# A nanobody against profilin, substitution by substitution

How can a binder fit a surface where greasy side chains lie among charges of both signs? That was the problem posed by this site on profilin, an actin-binding protein, from Caulochytrium protostelioides. Every structure and binding effect described here was computed, and none was measured.

The target sequence: MNDLLNEGLLATKNIRHAAIVRRKDGAVKVMSPGNPFASKDFKMIEETFALADKTTPPTCGEPGFRFNDSKYTLVRCDDESIYAKNGKAGVVVTKTPQFYVAATYTTSMHASIAVEAVEKLSDYLRTKAAKSGS

The starting nanobody: QVQLQESGGGLVQAGGSLRLSCAASGSIDPRGDRGWYRQAPGKQREFVAISLRRGTKYAGSVKGRFTISRDNAKNTVYLQMNSLEPEDTAVYYCNVQAYFDTYWGQGTQVTVSA

Predicted starting complex, target first:
């Protein structure tokens, strides 16, 4: 779990903070040093995904996305991903069967590289969950 | 930077079919939503169809007659429109979500004559 976060996310140099969080209970399995991730962030993730399927076409709701003590504008929310931005900074959260993968990037980082890294790690976790009989 | 090129609109008789295409140029996120919206004269733009990461959704007025599909290798989204009715007459717009951005096409006219 720690190697996945370090090699898959932090090594890209395009992610400021990252966390892998168990969906069942919000337990942080691993996170970047100094990550301010807290239970309110887990709750915000859960509430945002819960709203994603309530409309046609889907929307993520109106109040924005508060994460790591910052406020972001939701750009995308489907049943597997949340993308939110504040200027040149942003948040990517993905949902897998067992985990959320959450990462932030800042102004000097490339948003598309951050997205690709988080989504690639999540696809790996989905494959691993499928092989274990889910 | 994503640029959208819509095609396939035109004039068709009621009961006929058209296939709209929307090709995106540039680097595009294959996971993003692709959609079709339409606007008839004097009306607000309305949702027609959307291809999500998982699955599709349709407006009730087109369900069973229209089919959205996508080819991520070609960065193209399609709308197959069958059993066309005069009420389907509108400018059809594609909508593409990629990473943190949303893009709209310029629109293509579909006219269905009785």
């Amino acid at each position: 779990m720690n190697d996945l976060l370090n090699e898959g996310l932090l090594a890209t140099k395009n992610i400021r903070h990252a966390a892998i969080v168990r969906r069942k209970d919000g337990a942080v399995k691993v996170m970047s040093p100094g990550n301010p991730f807290a239970s309110k962030d887990f709750k915000m993730i859960e509430e945002t995904f819960a709203l994603a399927d309530k409309t046609t076409p889907p929307t993520c709701g109106e109040p924005g996305f508060r994460f790591n003590d910052s406020k972001y504008t939701l750009v995308r929310c489907d049943d597997e991903s949340i993308y939110a931005k504040n200027g040149k900074a942003g948040v990517v959260v993905t949902k897998t069967p067992q985990f959320y993968v959450a990462a932030t990037y800042t102004t000097s980082m490339h948003a598309s590289i951050a997205v690709e890294a988080v989504e690639k790690l999540s696809d790996y976790l989905r494959t691993k969950a499928a092989k274990s009989g889910s | 930077q994503v640029q959208l090129q819509e095609s396939g609109g035109g004039l068709v008789q009621a009961g006929g079919s058209l296939r709209l295409s929307c090709a995106a140029s540039g680097s595009i996120d294959p996971r993003g939503d692709r959609g079709w919206y339409r606007q008839a004269p004097g009306k607000q733009r309305e949702f027609v169809a959307i291809s999500l990461r998982r699955g599709t959704k349709y407006a009730g007025s087109v369900k069973g007659r229209f089919t959205i599909s996508r080819d991520n290798a070609k960065n193209t989204v399609y709308l197959q429109m069958n059993s066309l009715e005069p009420e389907d007459t509108a400018v059809y717009y594609c909508n593409v979500q990629a990473y943190f951005d949303t893009y709209w096409g310029q629109g293509t006219q579909v006219t269905v004559s009785a």

Numbering runs sequentially along each chain, without an antibody scheme. Each candidate was compared with its parent sequence, the best design up to that point.

## 1. Positions 32 and 53

The nanobody took G to L at position 32 in CDR1 and R to Q at position 53 in CDR2, for a large predicted loss. G32 had grazed target R76, while R53 had formed salt bridges with target E80, E119 and D123, which neutral glutamine cannot make. No reliable complex emerged, so the new contacts were unknown.

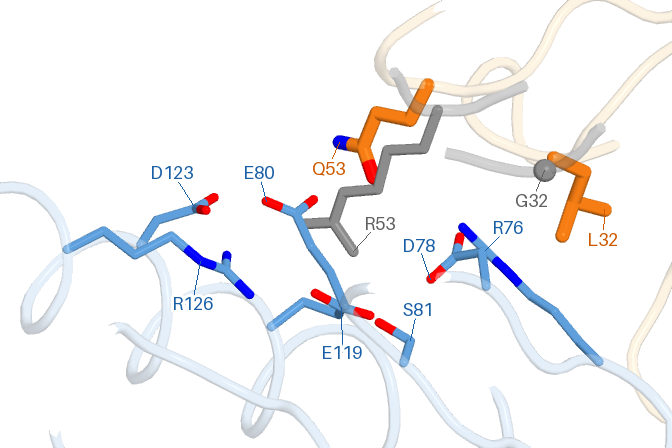
Binder R53Q and G32L are overlaid on the parent's pose near target R76, E80, E119 and D123, with old side chains gray, new ones orange and target residues blue. The close-ups each come from a single predicted structure, whose polar contacts are dashed; some don't hold up in repeat predictions, and the text doesn't count them.

## 2. Positions 32 and 52

G to R at position 32, with L to F at position 52 in CDR2, was computed to be strongly unfavorable. L52 had rested against target P58. The new pose was uncertain, but arginine could have crowded or repelled target R76.

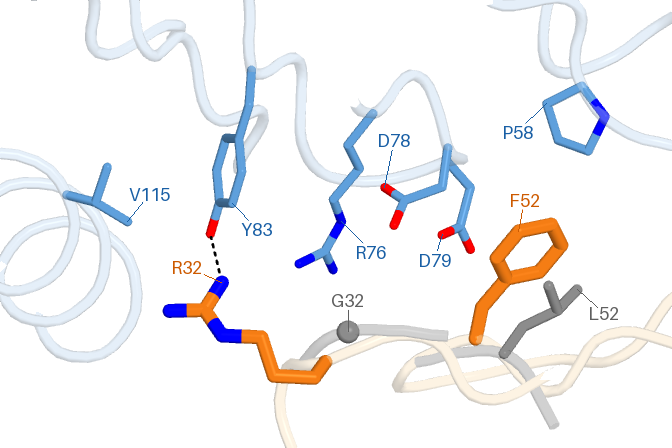
Binder L52F and G32R appear with target P58, R76 and D78.

## 3. Positions 31, 52 and 100

A large predicted loss followed R to E at position 31, L to E at position 52 and F to L at position 100. R31 in CDR1 had paired with target E116, which glutamate would tend to repel. F100 in CDR3 had filled a largely hydrophobic pocket including target Y83, V92, Y105 and V115. Without a dependable pose, the causes remained unresolved.

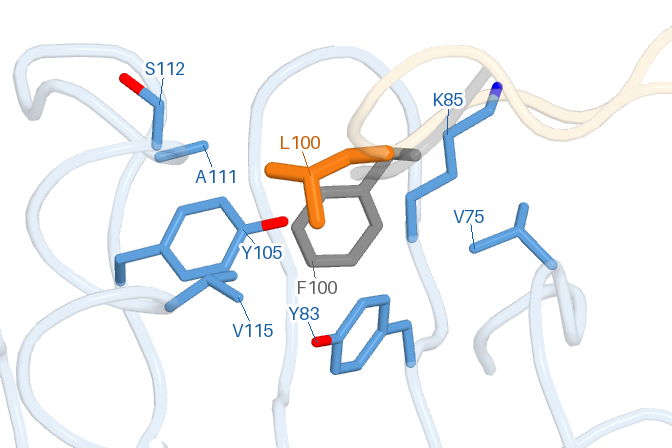
Binder F100L is shown with target Y83, Y105 and V115.

## 4. Position 102

T to Y at position 102 in CDR3 was computed to be favorable. Threonine had made no lasting contact, whereas tyrosine lay against target V75 and hydrogen-bonded to its backbone. That apparently outweighed losing the salt bridge between binder D29 and target R76. This became the parent sequence.

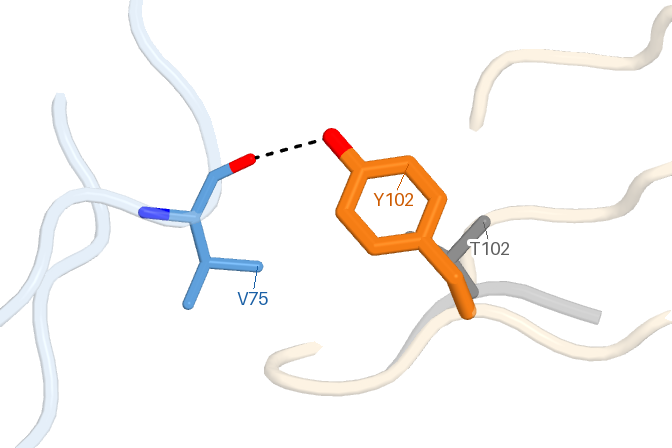
Binder T102Y is drawn beside target V75.

## 5. Positions 31, 53 and 100

Combining R to F at position 31, R to K at position 53 and F to V at position 100 gave a predicted loss. F31 gave up the salt bridge to target E116, while K53 paired with target E119 and D123. The smaller V100 no longer reached target A84, V92, Y105 or V115, perhaps leaving the pocket underfilled.

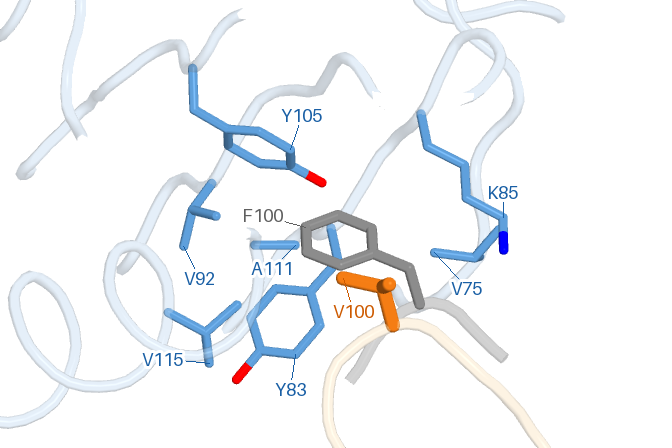
Binder F100V appears among target Y83, V92, Y105 and V115.

## 6. Position 100

F to Y at position 100 was computed to be unfavorable. The ring kept most of its neighbors and gained a hydrogen bond to the backbone of target V91, but lost contact with target V92 and the backbone hydrogen bond to target K85. Burying a hydroxyl may have cost more than its new bond repaid.

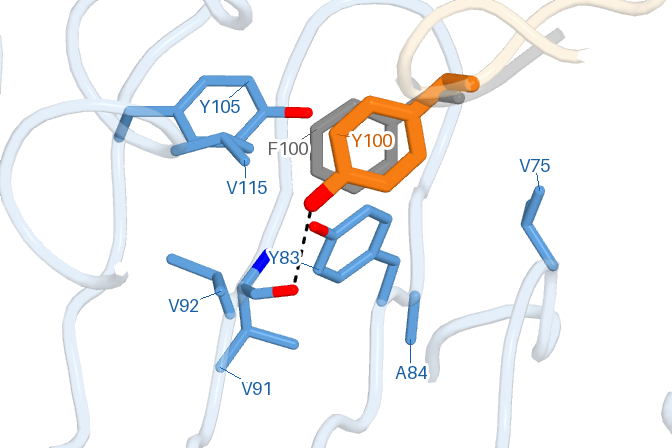
Binder F100Y is shown with target Y83, V91 and V92.

## 7. Positions 31 and 99

R to I at position 31 and Y to H at position 99 in CDR3 brought a large predicted loss. R31 and Y99 had both made polar contacts with target E116, and Y99 had also covered target S112 and V115. Disturbing both may have mattered, though no trustworthy pose was obtained.

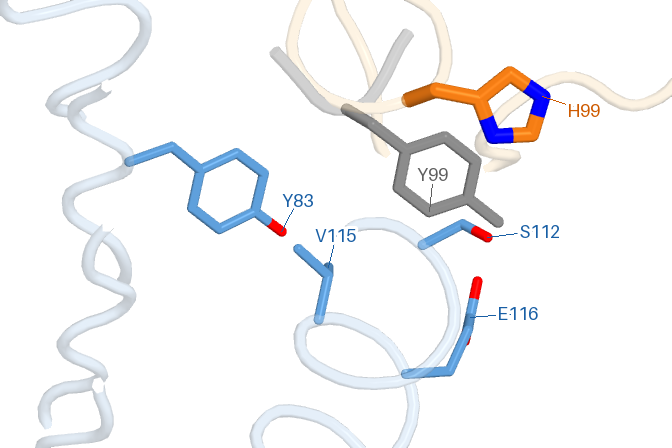
Binder Y99H is overlaid on the parent's pose near target S112, V115 and E116.

## 8. Positions 31 and 100

R to F at position 31 with F to V at position 100 was computed to be unfavorable. F31 lay against target E116 and E119, while V100 retained only target Y83 and A111. Because R53 was intact here, candidate 5's predicted loss had evidently not required the lysine.

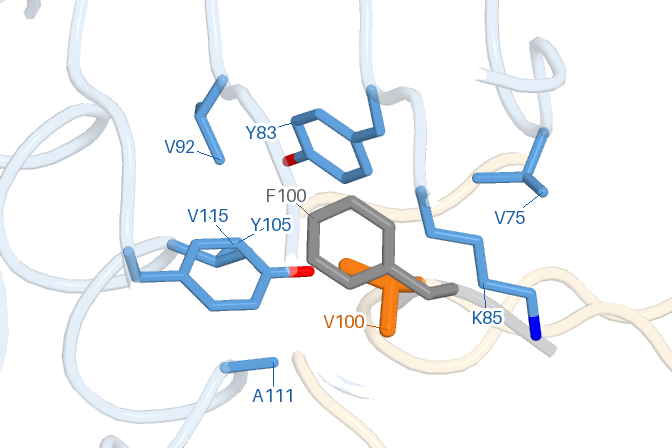
Binder F100V is drawn with target Y83, Y105 and A111.

## 9. Positions 31, 53 and 55

R to F at position 31, R to K at position 53 and G to S at position 55 in CDR2 yielded a predicted gain. F31 kept the backbone hydrogen bond to target R76. K53 paired with target E119 and D123 without arginine's closeness to the positive target R76 and R126, and S55 brushed target D79.

The contrast with candidate 5 suggested that keeping F100 mattered, although S55 also differed. All three substitutions entered the parent sequence, their separate contributions unknown.

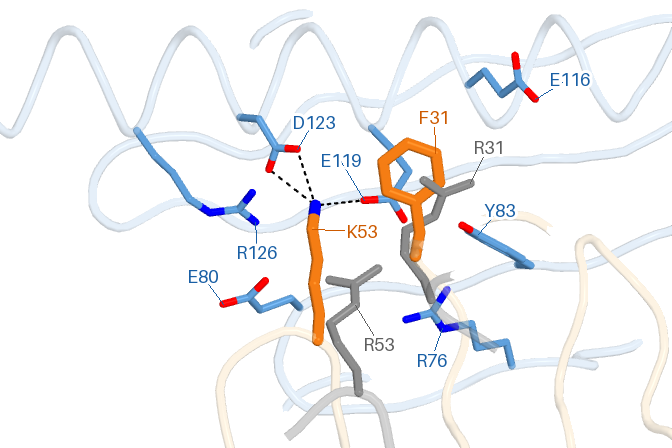
Binder R53K and R31F appear with target R76, E116, E119 and D123.

## 10. Positions 54, 97 and 100

R to F at position 54, Q to L at position 97 and F to V at position 100 were computed to be about neutral together. F54 shed salt bridges with target E80 and D123, but also a like-charge encounter with target R126. L97 traded a hydrogen bond to target R76 for packing against target Y83. These changes may have offset V100's reduced pocket contact. The parent sequence stayed.

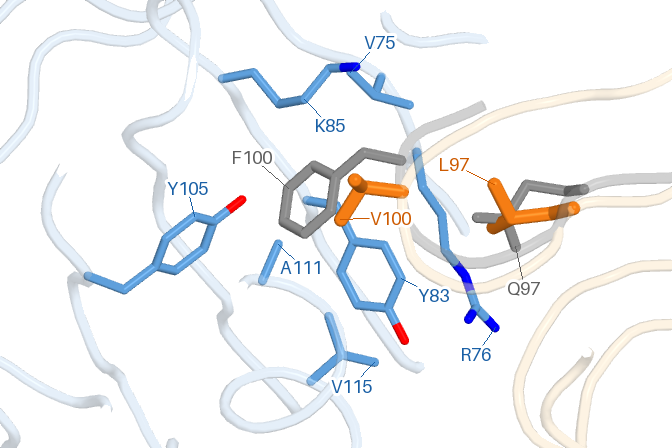
Binder F100V and Q97L are shown with target R76, Y83 and A111.

## 11. Positions 52 and 100

For L to R at position 52 with F to V at position 100, the predicted loss was large. R52 left target P58 for a salt bridge with target D78, and V100 again missed much of the pocket. The new charge pair apparently could not replace the nonpolar packing.

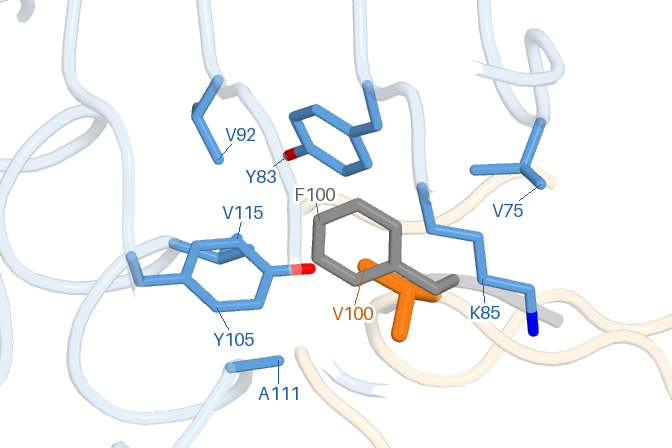
Binder F100V appears with target Y83, K85 and A111.

## 12. Positions 31 and 102

F to Y at position 31 and Y to N at position 102 produced a predicted gain, and both joined the parent sequence. Y31 still lay against target E116 and E119, and N102 still hydrogen-bonded to the backbone of target V75. These unchanged contacts did not explain the result.

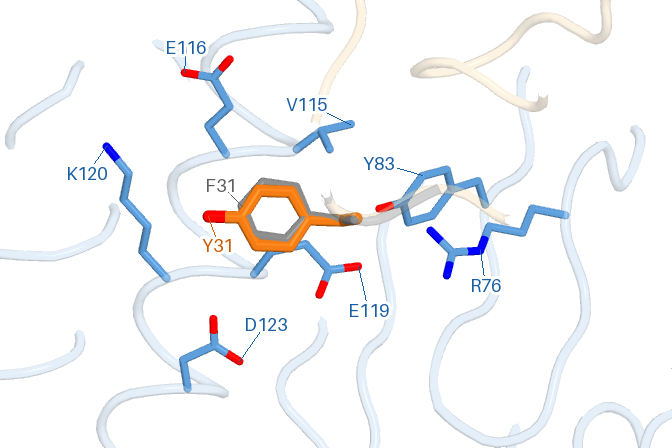
Binder F31Y is drawn with target R76, E116 and E119.

## 13. Positions 55 and 99

S to F at position 55 with Y to R at position 99 was computed to be strongly unfavorable. F55 settled against target D79, but R99 touched only target S112, forming no salt bridge with target E116. Losing the ring's packing and hydrogen bond plausibly contributed.

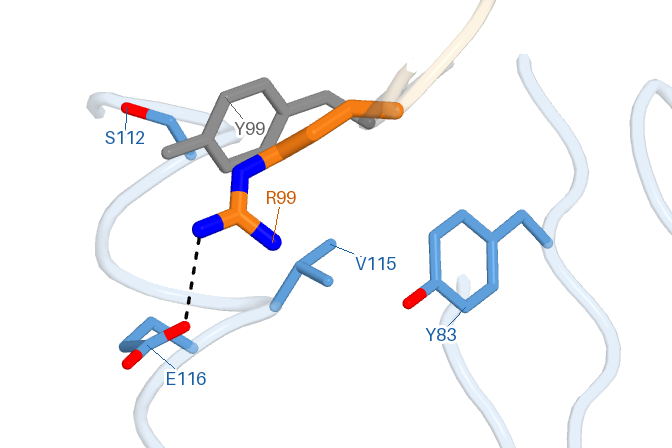
Binder Y99R is shown with target S112, V115 and E116.

## 14. Positions 32 and 97

G to Q at position 32 and Q to D at position 97 led to a large predicted loss. Both original residues had touched target R76, Q97 through a hydrogen bond. As with the other replacements of G32, no convincing pose emerged, hinting that this position needed glycine's small size or flexibility.

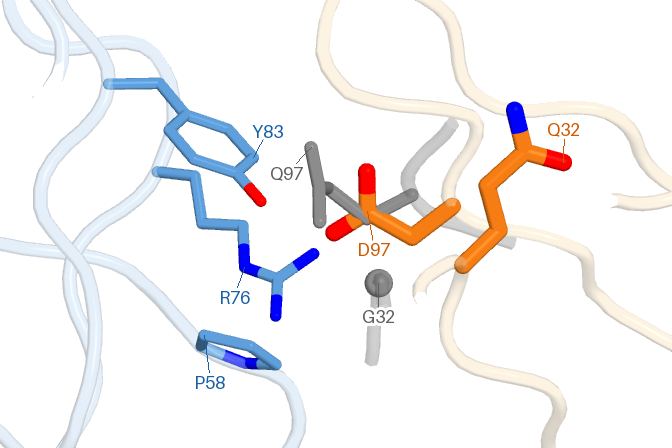
Binder Q97D and G32Q appear with target P58, R76 and Y83.

## 15. Positions 31 and 99

Y to D at position 31 with Y to K at position 99 was computed to be strongly unfavorable. Both rings had lain against target E116. The new pose was unreliable, but aspartate would be expected to suit that acidic neighborhood poorly.

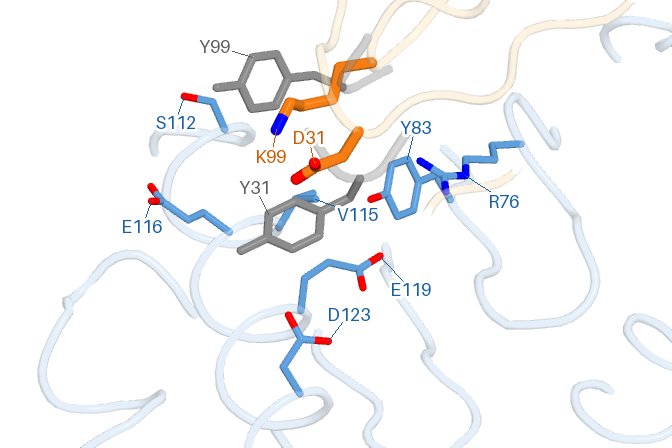
Binder Y31D and Y99K are drawn with target V115, E116 and E119.

## 16. Position 99

Y to F at position 99 left predicted binding essentially unchanged, and the parent sequence was retained. F99 lost contact with target E116, including the hydrogen bond, but still covered target S112 and V115. The ring therefore seemed more important than its hydroxyl.

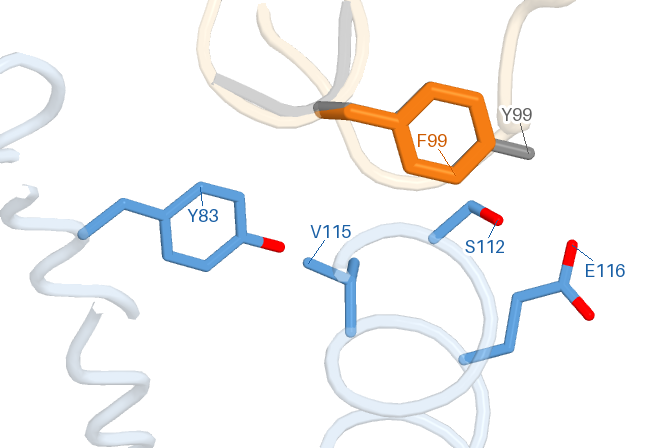
Binder Y99F appears with target S112, V115 and E116.

## What the predictions favor

Candidate 12 was the best overall, a large predicted gain over the start, with a confidently modelled interface. It carried Y31, K53, S55 and N102.

Its sequence: QVQLQESGGGLVQAGGSLRLSCAASGSIDPYGDRGWYRQAPGKQREFVAISLKRSTKYAGSVKGRFTISRDNAKNTVYLQMNSLEPEDTAVYYCNVQAYFDNYWGQGTQVTVSA

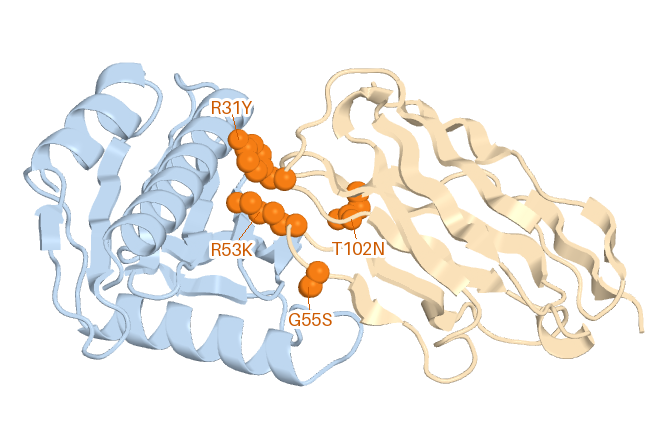
The whole final complex shows the target in pale blue and the binder in pale orange, with side chains that differ from the start as orange spheres.

The predictions favored phenylalanine at binder position 100, in the pocket around target Y83, V92 and Y105, and tyrosine or phenylalanine at 99, over target S112 and V115. Position 102 benefited from reaching the backbone of target V75 with a hydrogen bond. Around this core, the best design placed a ring at 31 against target E116 and E119, a positive charge at 53 beside target E119 and D123, and leucine at 52 on target P58.

The predictions argued against tyrosine at binder position 100. More tentatively, since these substitutions came in combinations, they discouraged smaller side chains at 100, acids at 31, charges at 52, basic residues at 99 and replacement of G32.